An arginine in a surface loop of the target, a DUF3224 domain-containing protein, offers a positive charge near an exposed strand and several aromatic side chains. A 64-residue minibinder is designed against this site. All structures and judgements of binding here are computed, and none is tested by experiment.

Target: MSVHHGKEGEVVVGGSAVGELTSFTLETTGDVVESTQMSDGAKSFIAGRTSFSGTLEMHFDEADSVQTQLTAGASITFKLLPEGSSTGDRKFEGAGIITGMSVTQPLDGIVSRSVTFQGTDALTIGTE

Starting binder: SNENTVTLKLEGEIEDGILTARAVYRRGDRVIRARRVYRADDYDNPFQVGPDGTMDDIERALAQ

A model of the two together, with the target as the first chain:
């Protein structure tokens, strides 16, 4: 196998994994709403309102083509793979927008990039 | 409302090929925490720390 998938915690933006990722947070909040349909045929979770947002932290890398796409106002598709990309592994997907970006130099001299995002559609939770 | 609001927070830190991931589900006073640590060279040895639940417990709670 030419592709190694020991990359748990992978974050994919625009079809490619973010290079030098060091941490992520993702928070989603939704209201649990009983079905408003007269029939019981509605099997899906029906949320009146859902939202998701979060942050990505990474070592700054000017050569990483994915990092250069993470600019404020950019529309992106997130896929978070906390268990890896094998068939049956959990994934969290959603469309969103980059709401902010900053670059920080900590005491050890390693430059980092911090990105915030806000979902624009519902976050889906599924499997690969 | 707190009883009708579900919050799921996922966090992960990646250092030297080691992922530490945490999940917290909240609905009202019900809280489910799950934590896993993966090593890049040890795919068959994920483990949890503490008396927390699992991601399966969180998924079951979300499926309602």
């Amino acid at each position: 196998m030419s592709v190694h998938h020991g990359k748990e915690g992978e974050v994919v933006v625009g079809g490619s994994a973010v290079g030098e990722l060091t941490s992520f947070t993702l928070e989603t909040t939704g209201d649990v709403v009983e079905s408003t349909q007269m029939s019981d045929g509605a099997k899906s979770f029906i949320a009146g309102r859902t939202s998701f947002s979060g942050t990505l932290e990474m070592h700054f890398d000017e050569a990483d083509s994915v990092q250069t796409q993470l600019t404020a106002g950019a529309s992106i598709t997130f896929k978070l793979l906390p268990e890896g990309s094998s068939t049956g592994d959990r994934k969290f997907e959603g469309a969103g927008i980059i709401t902010g970006m900053s670059v920080t130099q900590p005491l050890d001299g390693i430059v980092s990039r911090s990105v915030t995002f806000q979902g624009t559609d519902a976050l889906t939770i599924g499997t690969e | 409302s707190n009883e009708n609001t579900v919050t799921l927070k996922l966090e992960g830190e990646i250092e030297d090929g080691i992922l530490t991931a945490r999940a917290v589900y909240r609905r009202g006073d019900r809280v489910i925490r799950a934590r896993r640590v993966y090593r890049a060279d040890d795919y068959d040895n994920p483990f949890q720390v503490g008396p927390d639940g699992t991601m399966d417990d969180i998924e079951r709670a979300l499926a309602q």

The binder's first strand pairs with the target's backbone between Thr22 and Val32, while its helix sets Met55, Asp56 and Glu59 against that arginine, Arg90. Each step replaces binder residues in the template, the best design so far, which stays unchanged unless a variant improves on it.

## Step 1: positions 41 and 52

Asp41 to Glu in a loop and Asp52 to Asn in the helix alter residues without steady target contacts. Following these replacements, predicted binding is reduced. No reliable pose emerges, and the original contacts do not explain why.

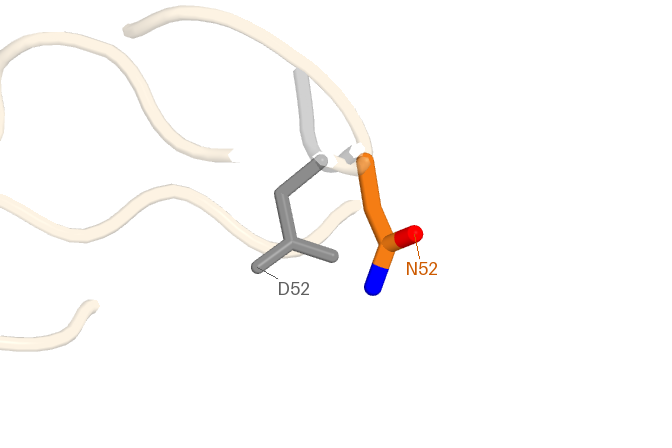
Asp52 to Asn, overlaid on the template pose; close-ups show old side chains gray, new ones orange and any nearby target residues blue. Here and below, any dashes link polar atoms that lie close in one sampled model; some don't hold up in repeat predictions, and the text doesn't count them.

## Step 2: positions 15, 24 and 48

Glu15 to Arg and Val24 to Thr change strand residues, and Gln48 to His a helical one; none steadily touches the target. According to the prediction, this variant binds far better, and it becomes the template. The new residues also lack steady contacts, but the binder shifts: Ala21 and Tyr38 gain contacts with target Glu83 as Arg36 loses its salt bridge there. No single replacement can be credited.

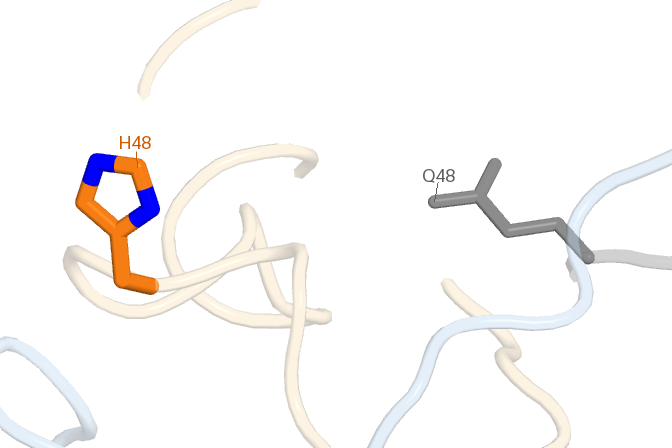
Gln48 to His, with the old binder overlaid on the new pose.

## Step 3: positions 13 and 54

Glu13 to Met changes a residue grazing target Thr22 and Ser23, and Thr54 to Leu one hydrogen-bonded to target Glu83. In this model, the pair appears to weaken binding. Met13 rests on target Ser23, but Leu54 loses Glu83, so the missing hydroxyl may matter.

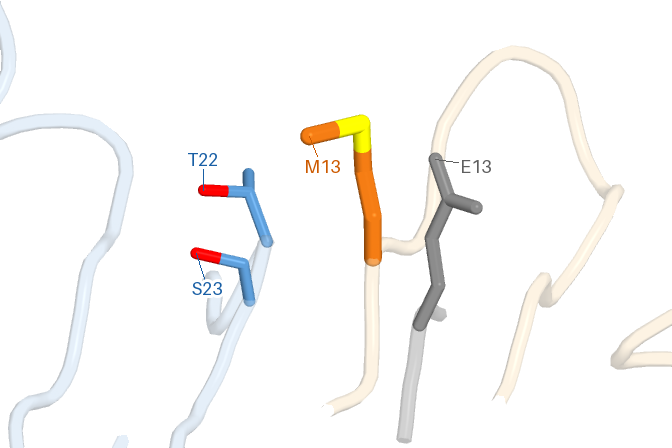
Glu13 to Met beside target Thr22 and Ser23.

## Step 4: positions 5 and 6

Thr5 to Ile and Val6 to Ile alter first-strand residues that respectively hydrogen-bond to target Asp31 and lie against target Val32. Predicted binding falls sharply. Ile6 retains valine's contacts, whereas Ile5 cannot supply the side-chain hydrogen bond, a plausible cost.

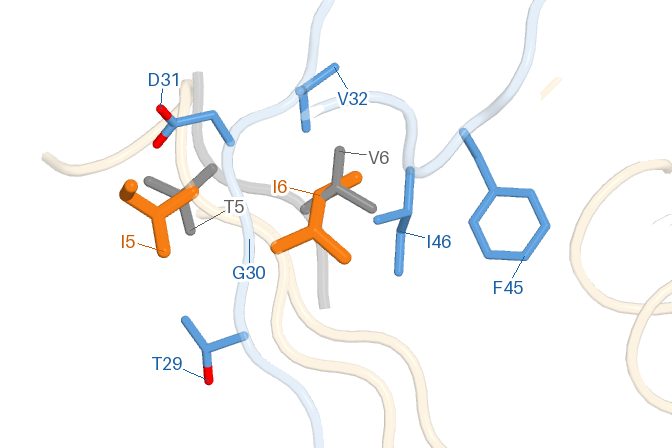
Thr5 to Ile and Val6 to Ile along target Thr29 to Val32.

## Step 5: positions 14 and 43

Ile14 to Val shortens a side chain resting on target Leu21 and Thr22; Tyr43 to Trp enlarges one against target Gly6 and Lys7. The variant is predicted to bind worse. Val14 keeps only its backbone pairing and Trp43 has no steady partner, suggesting that lost packing is responsible.

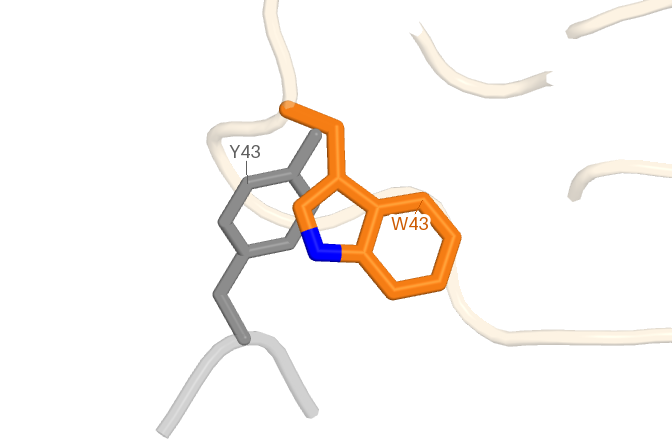
Tyr43 to Trp, with the old binder overlaid on the new pose.

## Step 6: positions 25, 39 and 62

Tyr25 to Arg and Leu62 to Val change residues touching target Phe45, while Arg39 to Glu reverses a charge without a steady target partner. The modelled binder appears far worse, with no dependable pose. Thinning the hydrophobic cover over target Phe45 may contribute.

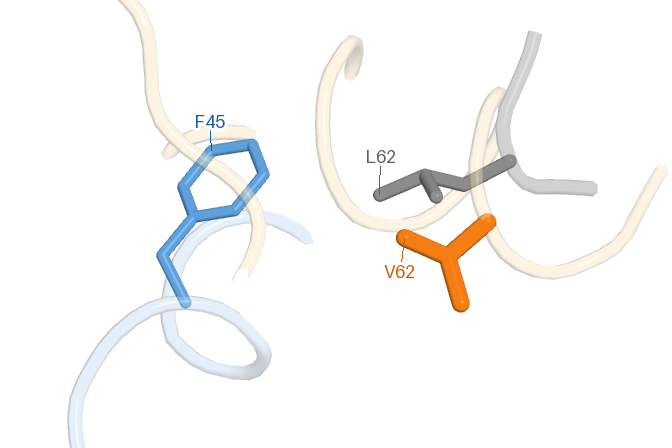
Leu62 to Val, overlaid on the template pose near target Phe45.

## Step 7: positions 21, 27 and 44

Ala21 to Met enlarges a residue against target Glu83, Arg27 to Glu changes the salt-bridge partner of target Glu34, and Asp44 to Asn alters a loop residue without steady contact. Following these replacements, predicted binding is greatly reduced. Met21 reaches target Phe24 and Pro82, but the bridge disappears. Charge reversal or added bulk could explain the shifted pose.

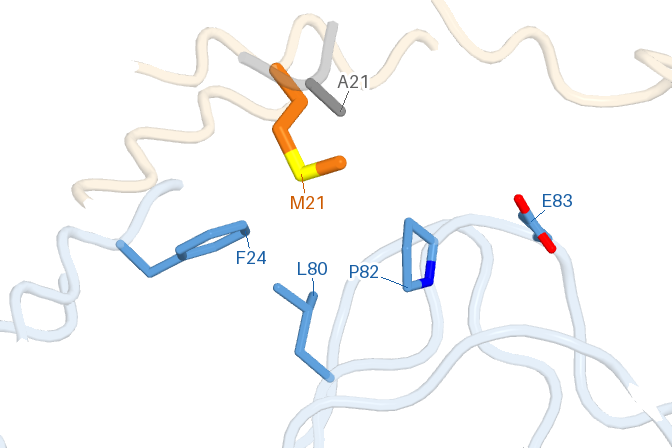
Ala21 to Met among target Phe24, Leu80, Pro82 and Glu83.

## Step 8: positions 8 and 45

Leu8 to Val shortens a strand residue touching target Thr28 and Phe45; Asn45 to Leu changes a loop residue with no steady partner. According to the prediction, binding is far worse, and placement becomes uncertain. Valine may be too short to fill leucine's space.

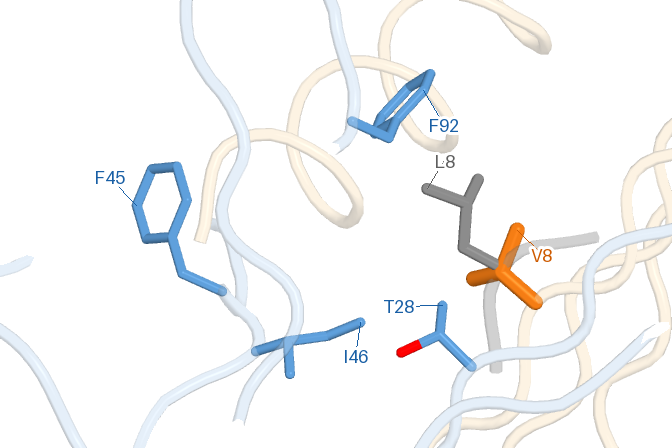
Leu8 to Val near target Thr28, Phe45, Ile46 and Phe92.

## Step 9: positions 9 and 47

Lys9 to Trp replaces a residue brushing target Leu26 and Glu27, and Phe47 to His one without steady contact. In this model, the pair leaves binding much poorer. Trp9 spreads across target Thr25 to Glu27, but the shifted binder loses contacts with target Glu83, perhaps outweighing that gain.

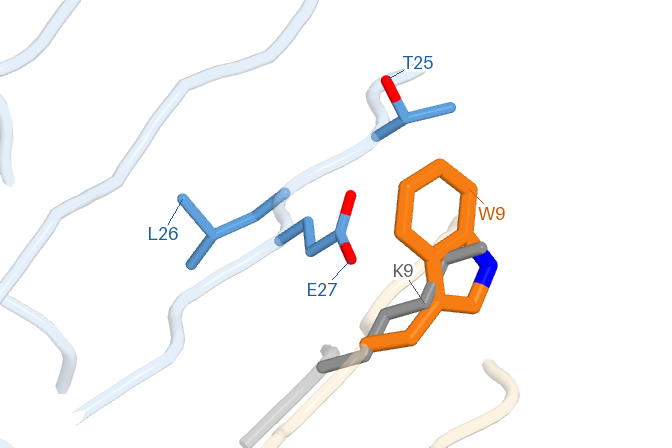
Lys9 to Trp over target Thr25, Leu26 and Glu27.

## Step 10: positions 6, 49 and 53

Val6 to Gln changes a residue against target Val32, while Val49 to Ala and Gly53 to Ala change helical residues skimming target Thr87 and Glu83, respectively. Predicted binding is greatly reduced. Gln6 preserves valine's contacts, but hydrogen bonds from Tyr38 and Thr54 to target Glu83 vanish. A methyl at position 53 may disturb that close approach.

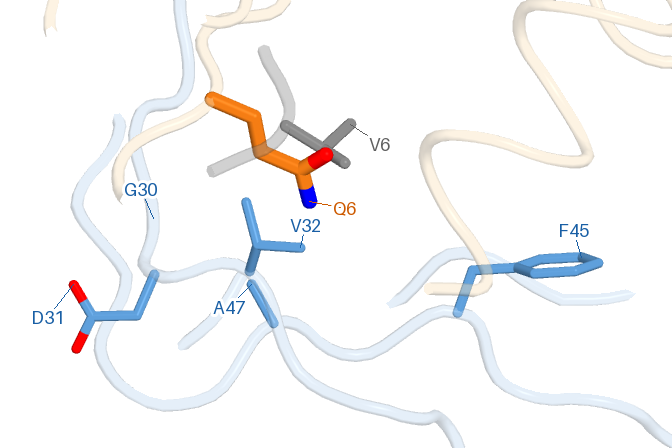
Val6 to Gln near target Gly30, Val32 and Phe45.

## Step 11: positions 51 and 52

Pro51 to Ala alters a helical residue just reaching target Asp89, and Asp52 to Asn returns at a position without steady contact. The variant is predicted to bind better and becomes the template. In a shifted pose, Ala51 meets target Phe92, and Asn52 hydrogen-bonds to target Asp89 and Arg90. A neutral amide plausibly suits these opposite charges, although its showing in step 1 suggests that context matters.

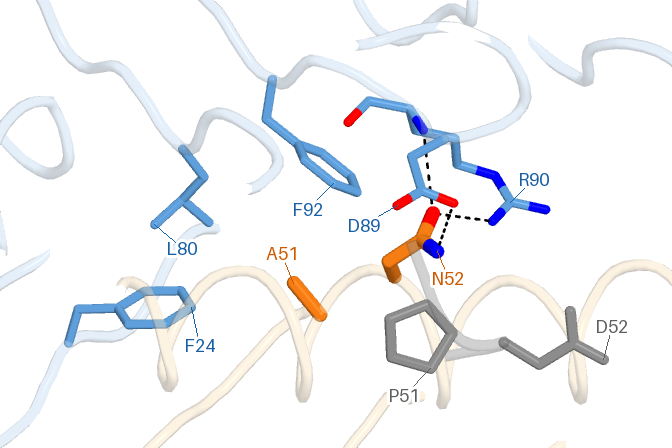
Pro51 to Ala and Asp52 to Asn near target Asp89, Arg90 and Phe92, with the old binder overlaid on the new pose.

## Step 12: positions 51 and 55

Ala51 to Lys and Met55 to Gly replace residues against target Phe92, with Met55 also touching target Arg90. The modelled binder appears far worse and finds no reliable pose. Lysine probably suits the aromatic surface poorly, while glycine removes packing and can destabilize a helix.

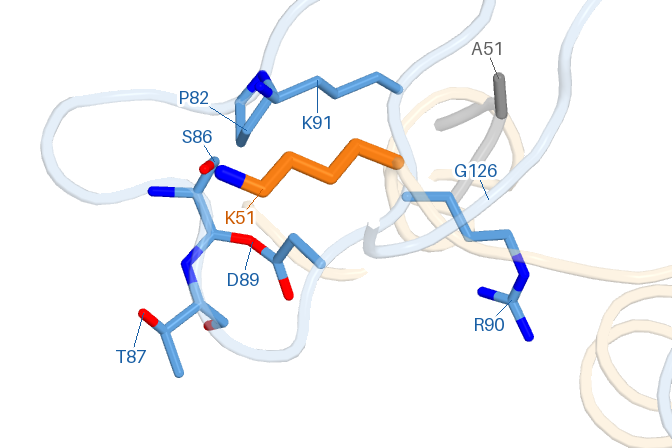
Ala51 to Lys, overlaid on the template pose near target Pro82, Asp89 and Arg90.

## Step 13: positions 47 and 56

Phe47 to Val shrinks a residue now lying across target Glu10 and Leu21 to Phe24; Asp56 to Phe replaces a salt-bridge partner of target Arg90. Following these replacements, predicted binding is reduced. Val47 touches only target Phe24 and Leu80, and Phe56 has no steady contact. Either loss could account for the decline.

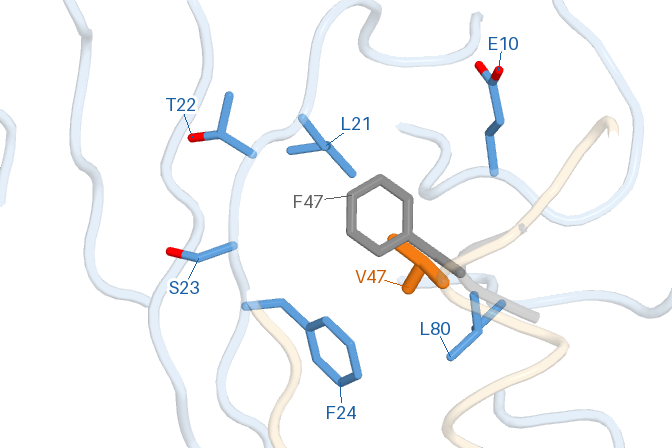
Phe47 to Val near target Glu10, Leu21, Phe24 and Leu80.

## Step 14: positions 46 and 59

Pro46 to Leu changes a residue grazing target Glu10, and Glu59 to Asp shortens another partner of target Arg90. According to the prediction, binding is about the same, so the template stays. Leu46 gains a backbone hydrogen bond to target Glu10, and Asp59 keeps the salt bridge, suggesting that either acid serves.

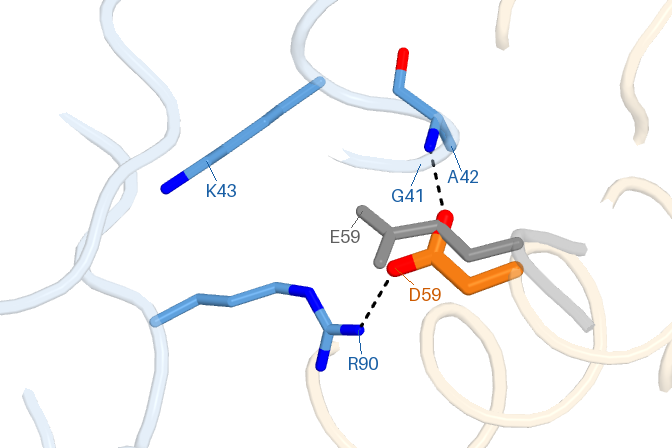
Glu59 to Asp near target Gly41, Ala42 and Arg90.

## Step 15: positions 6 and 55

Val6 to Leu alters a residue against target Val32 and Phe45, and Met55 to Glu one against target Arg90 and Phe92. In this model, binding appears far worse, without a trustworthy pose. As in step 12, losing methionine's nonpolar contact may matter, though leucine could also fit poorly.

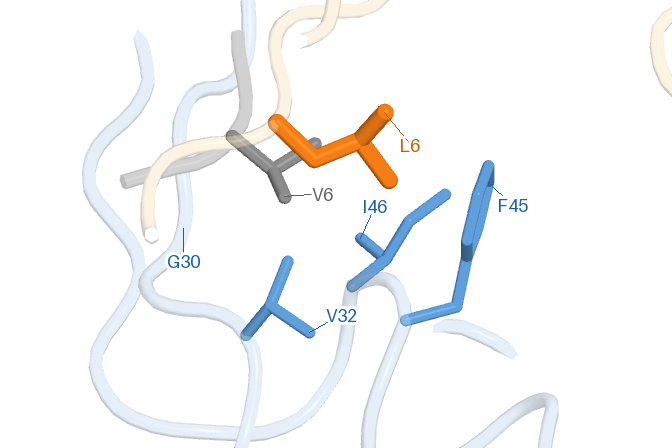
Val6 to Leu near target Gly30, Val32, Phe45 and Ile46.

## Step 16: positions 14 and 43

Ile14 to Thr changes a residue paired with the backbone of target Thr22, and Tyr43 to Arg one now resting on target Glu83. Predicted binding drops steeply, and no firm pose remains. Together with step 5, this hints that at least one of the original side chains has a shape that is hard to substitute.

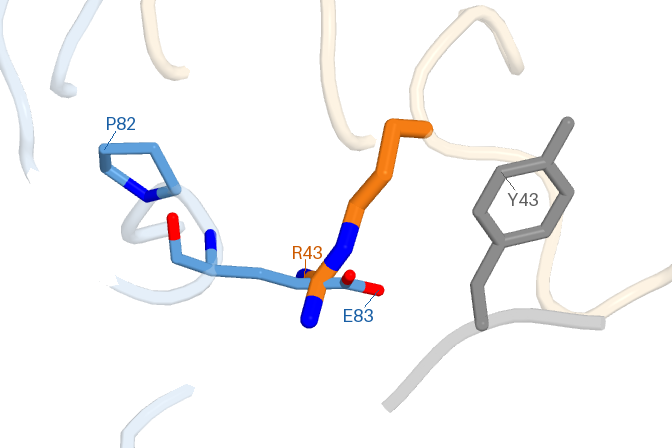
Tyr43 to Arg, overlaid on the template pose beside target Pro82 and Glu83.

## Step 17: positions 12, 47 and 52

Gly12 to Phe alters the backbone partner of target Phe24, Phe47 to Trp enlarges a residue against that same ring, and Asn52 to Glu changes the link to target Asp89 and Arg90. The variant is predicted to bind far worse. Both new rings touch Phe24, but binder Leu10 no longer does. Glu52 forms a salt bridge with Arg90 yet sits near Asp89, so crowding and repulsion are both plausible.

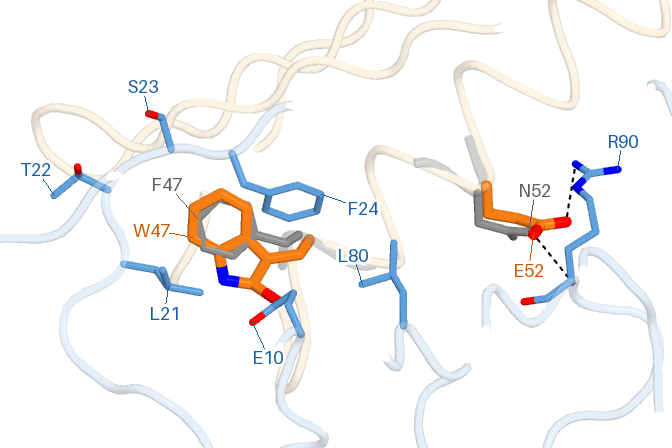
Phe47 to Trp and Asn52 to Glu near target Phe24, Leu80 and Arg90.

## Step 18: positions 11 and 25

Glu11 to Gln changes a residue against target Thr25, and Tyr25 to Glu one against target Phe45. In this model, the pair leaves binding much weaker and the pose unresolved. As in step 6, a charge in place of the aromatic ring may suit Phe45 poorly.

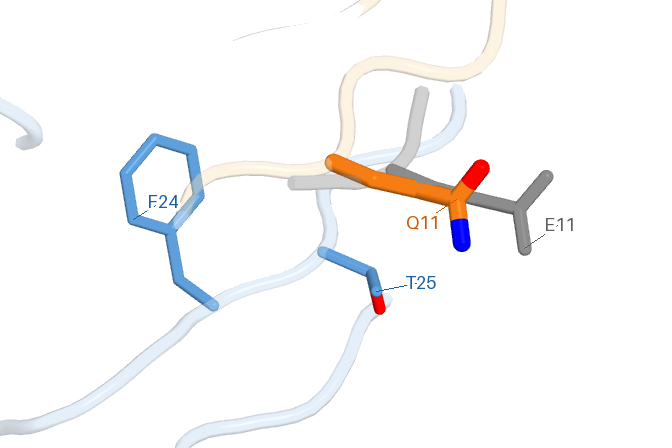
Glu11 to Gln near target Phe24 and Thr25.

## The resulting design

The best design comes from step 11 and carries Glu15 to Arg, Val24 to Thr, Gln48 to His, Pro51 to Ala and Asp52 to Asn. It is predicted to bind far better than the start, with a confidently modelled interface.

Final binder: SNENTVTLKLEGEIRDGILTARATYRRGDRVIRARRVYRADDYDNPFHVGANGTMDDIERALAQ

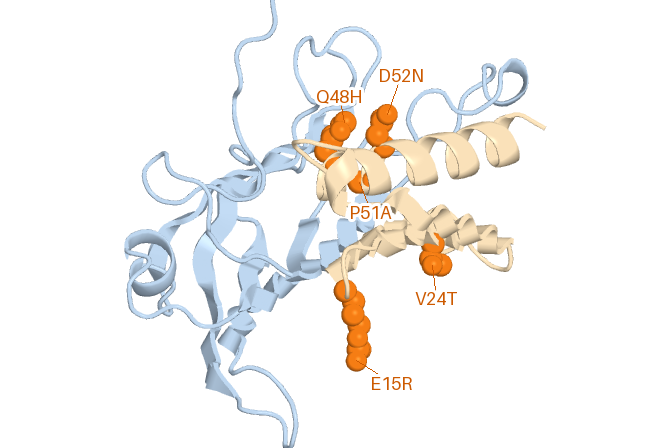
The final complex, with the target pale blue, the binder pale orange and changed side chains as orange spheres.

The predictions favor a strand paired with target Thr22 to Val32, with a hydroxyl at binder position 5 for target Asp31 and little bulk at position 12. They favor hydrophobic cover for the target's phenylalanines: Val6, Leu8 and Tyr25 on Phe45; Leu10 and Phe47 on Phe24; and Ala51 and Met55 on Phe92. Beside these, binder His48 lies along target Leu80 to Pro82, neutral Asn52 links target Asp89 and Arg90, and acids at binder positions 56 and 59 meet Arg90.

Because replacements come in groups, individual preferences remain inferences. The predictions nonetheless discourage charges against the aromatic surfaces, shorter side chains at binder positions 8 and 47, and added bulk that displaces the binder from target Glu83.